The binder, an antibody Fv, covered a largely helical surface of phosphoribosyl-ATP pyrophosphatase from Methanoregula boonei. That surface is rich in acidic side chains, with lysines and arginines among them and a patch of aliphatic and aromatic residues.

Target sequence: MTHEGKEPVDLRVIRELWGVICERADCPDENSYTSRLLQDVKGIDKVLEKVGEESTEFILAVKNGVPERTTEEAADLFFHVLVALRAADVDLSGVIRELERRRK

Starting design: VH: QVQLVQSGAEVKKPGASVKVSCKASGYTFTSYFLHWVRQAPGQGLEWVGWINPDSGNTFYAQKFRGRVTMTRDTSISTAYMELSRLRSDDTAVYYCARFAKPPWDSDDIEAPWGRGTLVTVSS VL: QAVLTQPPSVSGAPGQRVTISCTGSSSVINSASKVHWYQQLPGTAPKLLIYENDFRNSGVPDRFSGSKSGTSASLAITGLQAEDEADYYCQSRDSITDDEVFGGGTQLTVL

Folding the sequences together gives this model.
């Protein structure tokens, strides 16, 4: 607890998710959605296609004003962006450092 | 093992109400939307709505708004669908189901469906 | 009427290829849509076959495949077998209403 009895947002799941994505990239499992995505015959284009799809669904969910759908689509977008970073060999730590650098 | 177990068949008269239950096991009940889908005899699938078991929030297909109520009891991992002012064309098998949501830290996509609850509405 | 249109029936001989189309308005099937396919055997609940356009669910043979182009999605079955005789449904979400939508269903007969 860090504020007036209000818990801060717990971001551990993002770190854990990144770990799982890297593991599935390094040790593919043909039954894993993440591995199937990374191993697709289209290469990185399959991952980028999913990012495009989820981006559009997120925009529509926000515009339609259905909070549960917005949450679902935001999570889907987050996940696929992380997969795209791994597919492009870009470490999440670099993204975090960029965000920190822009805090002024 | 992920399962959705539904209540037994019901016979109702026009104008009555019916409440179907769906008990979830093998997964965290509050982590996934639960959908209700019906199928009239010899007909296709028709979506009724969803409930978010975590919040209790619901979203109903336009056709059913005003007649359907979806609720849940998280202490027993059970969802309910109640349909009121029944008519003969409400005769159908009513399914509860999870729709596809790829898990990123496990091996399989599971979108379980209950076996269905036949609701017969007749005079 | 169904917002997603499927042929009411399709047939094929064992070993042949059949396709089942699923066509909707641009709010229901478009480049961002996630189309799912279900198989329903007689007297049973539907089972997920293909999710998110072209991913096979666990245990589904690779002779089943999905695709999407424009406002249409397609389920292809190659090497047709007697046990493939079933009803098949496509499913998508309407981006305007946020309703889940099923196609009208296709009865596949293996001759």
């Amino acid at each position: 607890m860090t504020h007036e009895g209000k818990e801060p947002v717990d971001l551990r799941v993002i770190r854990e998710l990144w770990g799982v994505i890297c593991e599935r990239a390094d040790c593919p499992d043909e039954n894993s959605y993440t591995s199937r995505l990374l191993q697709d015959v289209k290469g990185i284009d399959k991952v980028l296609e999913k990012v495009g799809e989820e981006s559009t669904e997120f925009i529509l969910a926000v515009k339609n004003g259905v909070p549960e759908r917005t949450t679902e689509e935001a999570a889907d977008l987050f996940f696929h962006v992380l997969v795209a970073l791994r597919a492009a060999d870009v470490d999440l730590s670099g993204v975090i450092r960029e965000l920190e650098r822009r805090r002024k | 093992q992920v399962q959705l177990v539904q209540s037994g068949a019901e016979v109702k008269k026009p104008g009555a109400s019916v409440k179907v239950s769906c008990k979830a096991s093998g997964y965290t009940f509050t982590s996934y939307f639960l959908h209700w889908v019906r199928q009239a005899p010899g007909q296709g699938l028709e979506w009724v709505g969803w409930i978010n078991p975590d919040s209790g929030n619901t979203f109903y297909a336009q056709k059913f708004r005003g007649r359907v109520t979806m609720t849940r009891d998280t202490s027993i991992s059970t969802a309910y669908m109640e349909l009121s002012r029944l008519r003969s064309d409400d005769t159908a098998v009513y399914y509860c189901a999870r729709f596809a949501k790829p898990p990123w830290d496990s091996d399989d996509i599971e979108a379980p469906w209950g076996r269905g609850t036949l609701v017969t509405v007749s005079s | 009427q169904a917002v997603l249109t499927q042929p009411p029936s399709v047939s094929g001989a064992p070993g042949q290829r059949v396709t089942i189309s699923c066509t909707g308005s641009s709010s229901v099937i478009n480049s961002a849509s996630k189309v799912h396919w279900y198989q329903q055997l007689p007297g049973t609940a539907p089972k997920l076959l293909i999710y998110e356009n072209d991913f096979r669910n666990s245990g589904v043979p690779d002779r089943f495949s999905g695709s999407k182009s424009g406002t249409s999605a397609s389920l292809a079955i190659t090497g047709l077998q007697a046990e493939d005789e079933a009803d098949y449904y496509c499913q998508s979400r309407d981006s305007i209403t946020d309703d889940e939508v099923f196609g009208g269903g296709t009865q596949l007969t293996v001759l």

All structures and outcomes here were computed, and none has been tested experimentally. HC and LC mark the binder's heavy and light chains, and numbering runs sequentially along each chain, not by an antibody scheme.

## Variant 1: LC D54I

Predicted affinity fell with LC D54I. This CDR-L2 aspartate had formed a salt bridge with target K46, whereas isoleucine could only rest against the lysine. Nonpolar contact was probably a poor exchange for the charge pair, and the swap was dropped.

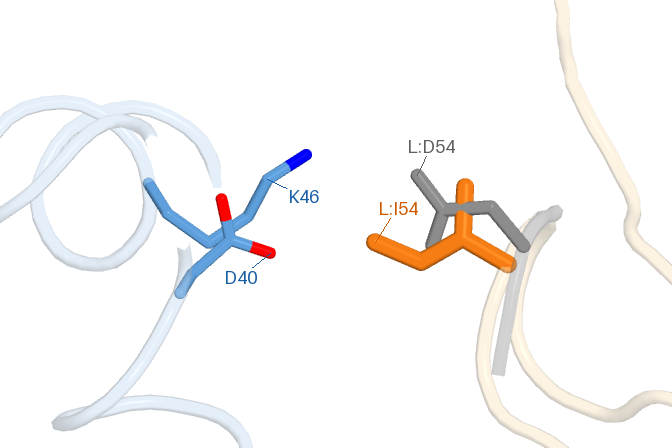
LC D54I near target D40 and K46, with the old side chain gray, the new one orange and target residues blue. Here and below, any dashes link polar atoms that lie close in one sampled model; the text follows the consensus of the predictions, so the two can differ.

## Variant 2: HC P102V, LC Y51V and R93N

Together, HC P102V, LC Y51V and LC R93N left predicted affinity about the same. HC V102 still lay against target Y33, but LC V51 no longer reached it, and LC N93 gave up the arginine's salt bridges to target E57 and E73. Relief of repulsion from target R69, along with new packing elsewhere, may have offset those losses. The starting design stayed.

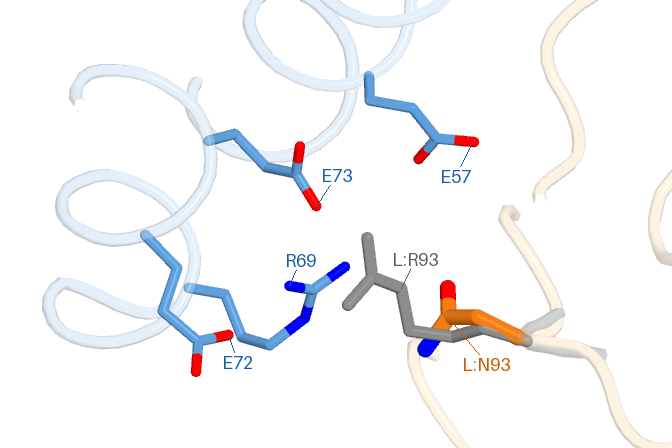
LC R93N with target E57, R69, E72 and E73.

## Variant 3: HC F33L

HC F33L, in CDR-H1, made a better predicted binder. Both side chains sat against target E68, so the contacts do not explain the gain, though the smaller leucine may fit there more easily. This became the best design so far.

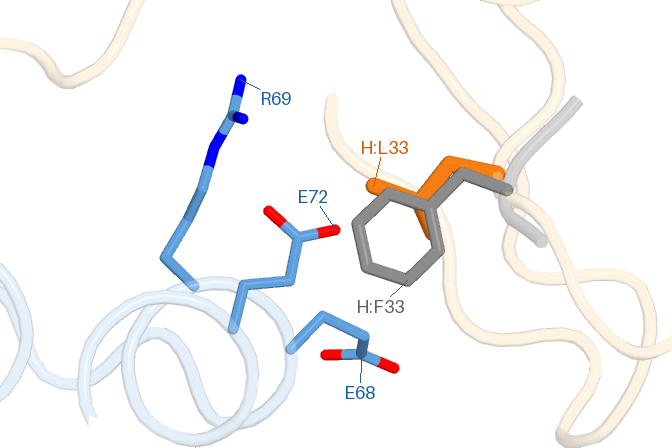
HC F33L beside target E68, R69 and E72.

## Variant 4: HC S55P and LC F55Y

The predicted effect of HC S55P with LC F55Y was negative. Proline removed a CDR-H2 hydrogen bond to target E68. In CDR-L2, tyrosine kept target Y33 and K46 but exchanged L37 for R36, while LC N53 lost its hydrogen bond to target E53. Proline may have strained its loop, or the added hydroxyl may have suited a partly nonpolar site poorly. Neither swap was kept.

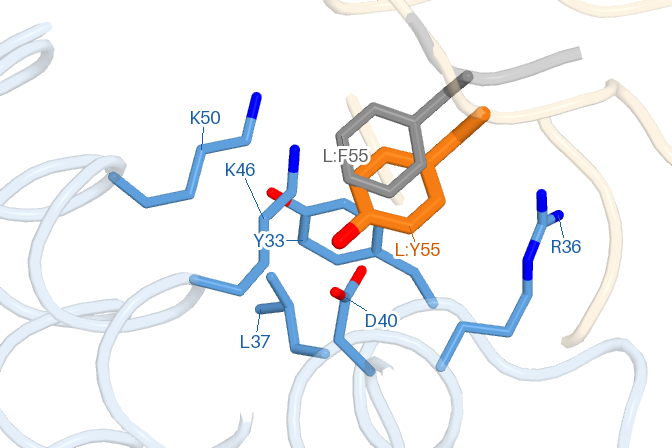
LC F55Y among target Y33, R36, L37 and K46.

## Variant 5: HC Y32D, K101R and A111G

Combining HC Y32D, K101R and A111G was neutral by the score, and the set was not adopted. HC positions 32 and 111 made no lasting target contact before or after. In CDR-H3, K101 had leaned on target E72, which arginine only grazed. HC W104 gained contact with target V13 and E16, while LC Y51 lost a hydrogen bond to target R36.

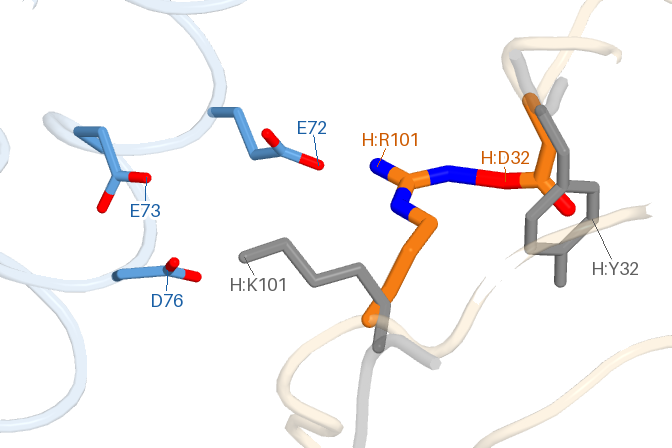
HC K101R and Y32D, with target E72, E73 and D76.

## Variant 6: HC I109V and LC D98S

Predicted affinity held steady with HC I109V and LC D98S. Neither residue at HC 109 engaged the target. In CDR-L3, serine replaced a salt bridge to target R69 with a hydrogen bond to target N64, suggesting that this charge pair was dispensable. The best design so far was unchanged.

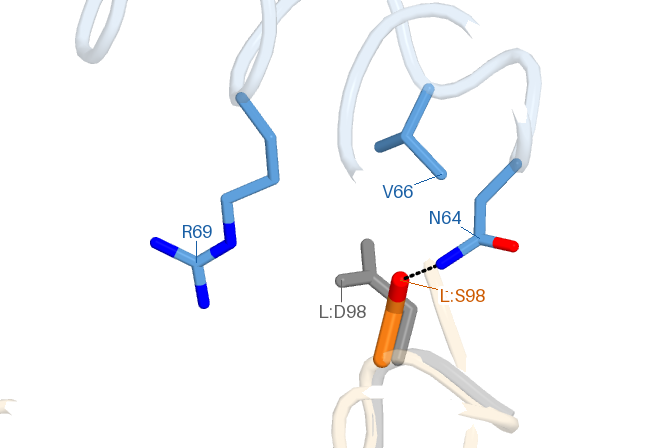
LC D98S near target N64, V66 and R69.

## Variant 7: HC K101R, LC I29L and I96S

HC K101R, LC I29L and LC I96S gave a comparable predicted binder and were not carried forward. The arginine let go of target E72, LC 29 stayed off the interface, and LC 96 brushed target N64 in either form. A new salt bridge from framework LC K68 to target E53 brought no evident net benefit.

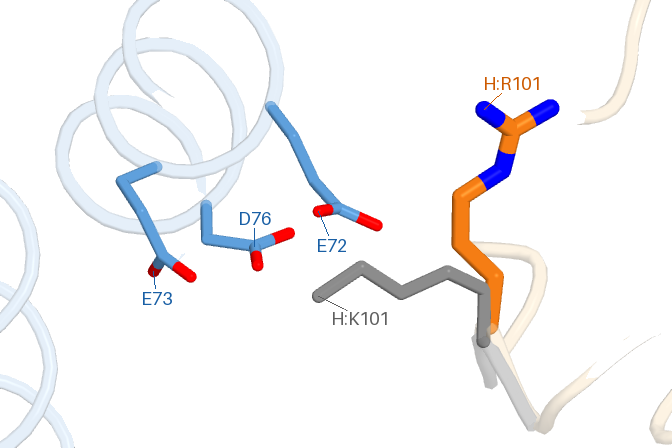
HC K101R with target E72, E73 and D76.

## Variant 8: HC K101R

On its own, HC K101R had essentially no predicted effect. Contact with target E72 disappeared, as did that between HC D105 and target V20. Arginine might seem well suited to this acidic stretch, but it found no stable partner, and lysine was retained.

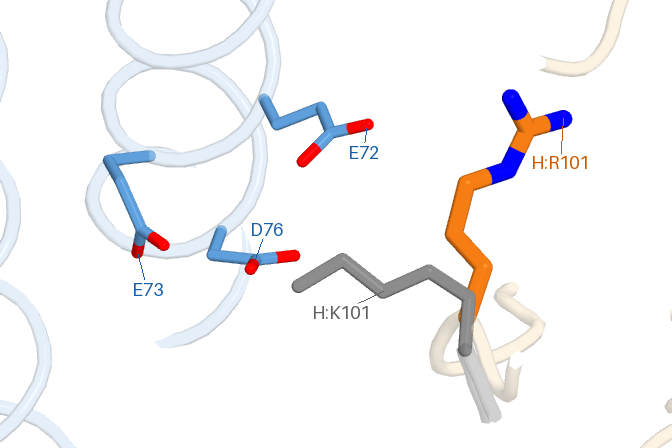
HC K101R shown against target E72, E73 and D76.

## Variant 9: HC D107K

The CDR-H3 charge reversal HC D107K left predicted affinity level. Lysine stayed against target N31 and added a salt bridge to target D29, while LC Y51 lost its hydrogen bond to target R36. The two changes may have cancelled, and the swap was set aside.

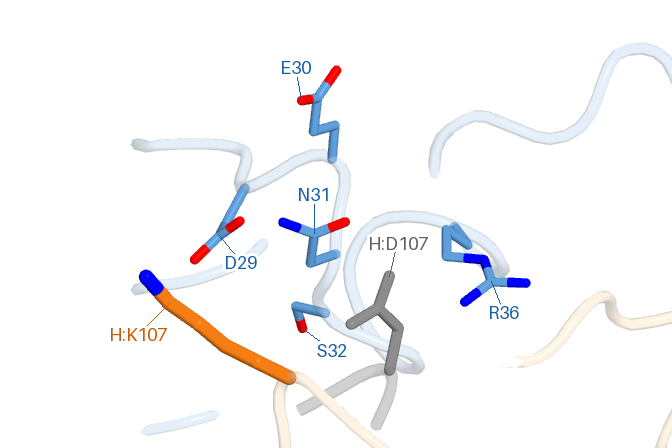
HC D107K near target D29, N31 and R36.

## Variant 10: HC S55G and D107T

HC S55G with HC D107T was equivalent by the score and was not kept. Threonine preserved contact with target N31, while glycine gave up the hydrogen bond to target E68. Losing that bond is therefore unlikely to be the whole explanation for variant 4.

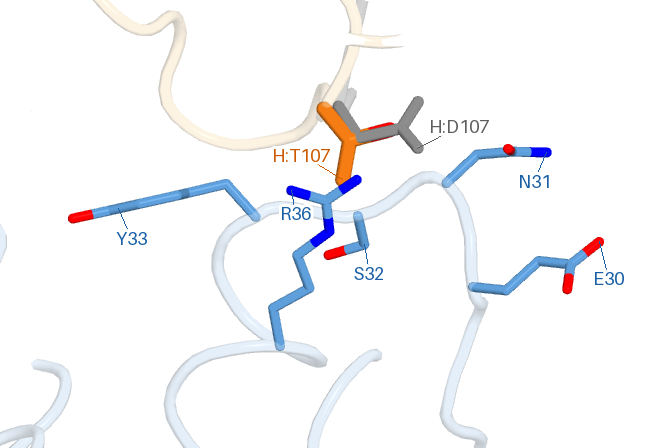
HC D107T beside target N31, S32 and R36.

## Variant 11: HC W50E and LC E52D

HC W50E and LC E52D produced a poorer predicted binder. The CDR-H2 tryptophan had covered target V66 and E68. Glutamate instead paired with target R69, which lost its salt bridge to LC D98. The shorter acid at LC 52 kept both its bridge to target K50 and its unfavorable proximity to target E54. Losing the broad aromatic ring seems the likelier cause, although the swaps were not separated. Both were discarded.

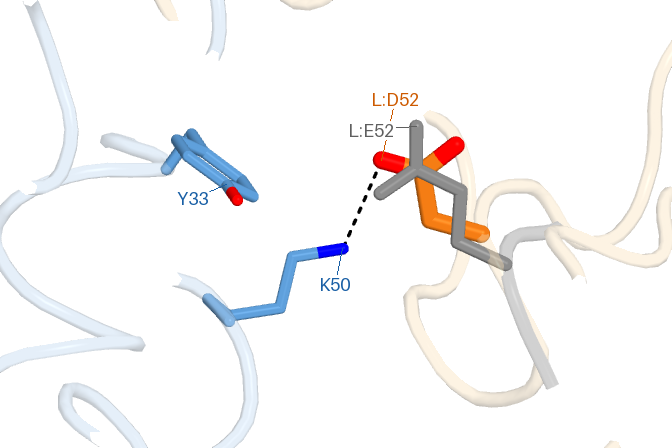
LC E52D with target Y33 and K50.

## Variant 12: HC K101R, LC I29L and N57L

Predicted affinity rose when HC K101R, LC I29L and LC N57L came together. None of the new side chains held a target contact, but HC W104 gained packing against target V13, E16 and V20, so the benefit may have been indirect. LC N57L, in CDR-L2, was the only swap absent from earlier neutral variants, yet it was never tested alone. All three joined HC F33L in the best design so far.

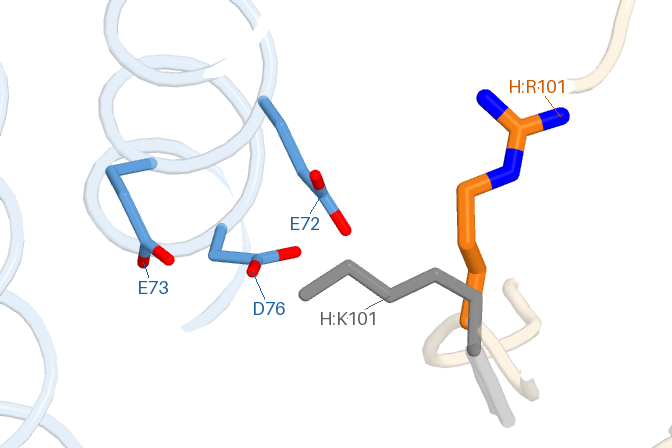
HC K101R alongside target E72, E73 and D76.

## Variant 13: LC E100D

LC E100D, in CDR-L3, made no appreciable difference to predicted affinity. Aspartate formed a salt bridge with target R69, which glutamate had hardly reached, but HC W104 lost contact with target F79. Once more an added charge pair brought no net gain, and glutamate stayed.

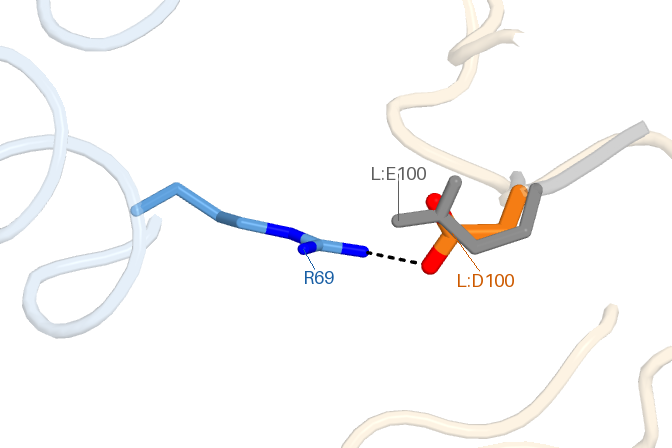
LC E100D beside target R69.

## Variant 14: HC E110L and LC V28N

The variant carrying HC E110L and LC V28N was superior by the score. Neither position had a persistent target contact before or after, but HC R101 now packed and formed a salt bridge with target E72, despite approaching target R69. Two close approaches between acids also vanished: HC D107 with target D29, and LC E52 with target D76. Removing a CDR-H3 acid may have freed the arginine, though either swap could have contributed. Both were carried forward.

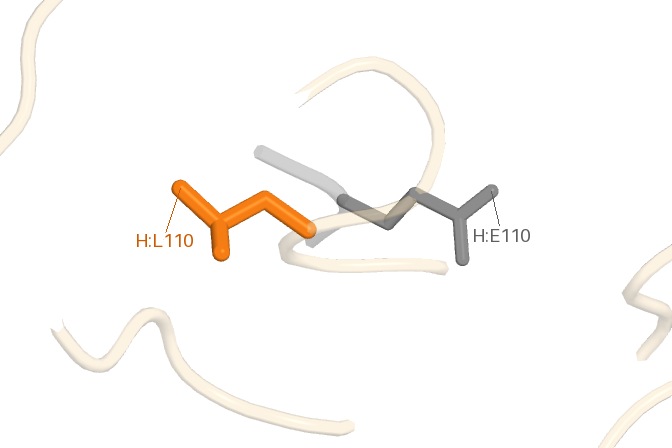
HC E110L, with no target residue near enough to be drawn.

## Variant 15: HC N52K, LC K34N and R93H

The predicted effect of HC N52K, LC K34N and LC R93H was neutral. HC K52 still touched target E68 but lost the hydrogen bond. LC N34 traded salt bridges with target E54, E73 and D76 for a hydrogen bond to target K50. LC H93 likewise traded target E57 and E73 for a hydrogen bond to R69. Less repulsion and a lower cost of burying charges may have compensated. The swaps were not adopted.

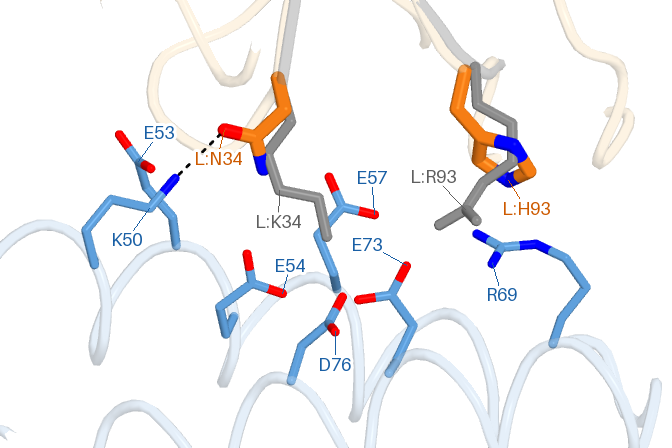
LC K34N and R93H among target K50, E54, E57, R69, E73 and D76.

## The overall best and what the target wants

Variant 14 was the overall best, a far better predicted binder than the start. It carried HC F33L, K101R and E110L with LC V28N, I29L and N57L.

Final design: VH: QVQLVQSGAEVKKPGASVKVSCKASGYTFTSYLLHWVRQAPGQGLEWVGWINPDSGNTFYAQKFRGRVTMTRDTSISTAYMELSRLRSDDTAVYYCARFARPPWDSDDILAPWGRGTLVTVSS VL: QAVLTQPPSVSGAPGQRVTISCTGSSSNLNSASKVHWYQQLPGTAPKLLIYENDFRLSGVPDRFSGSKSGTSASLAITGLQAEDEADYYCQSRDSITDDEVFGGGTQLTVL

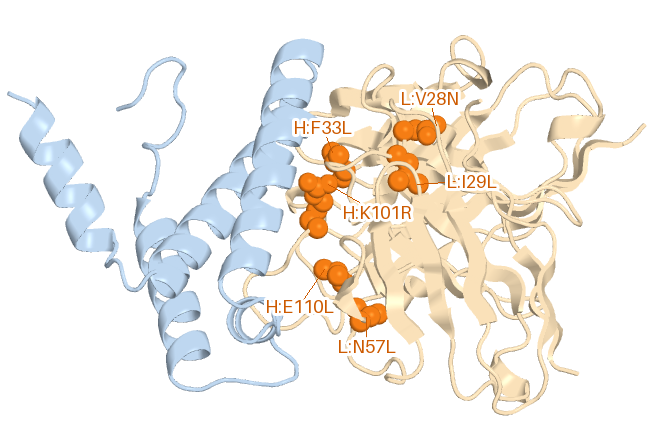
The final complex, with the target pale blue, the binder pale orange and side chains that differ from the start as orange spheres.

The predictions favor aromatic anchors: HC W104 on target V13, L17, V20 and F79, HC W50 on target V66 and E68, and LC F55 around target Y33 and L37. They prefer leucine to phenylalanine at HC 33 and an acid at LC 54 facing target K46. In the final model, HC R101, LC K34 and LC R93 met the acidic patch around target E73, although variants with neutral polar residues at those two LC positions did about as well.

The predictions argue against isoleucine at LC 54, and against the pairs HC W50E with LC E52D and HC S55P with LC F55Y. An extra salt bridge was no guarantee of higher predicted affinity. They favor keeping the anchors while exploring loop positions outside direct contact, where combined swaps coincided with fuller engagement of the target by CDR-H3.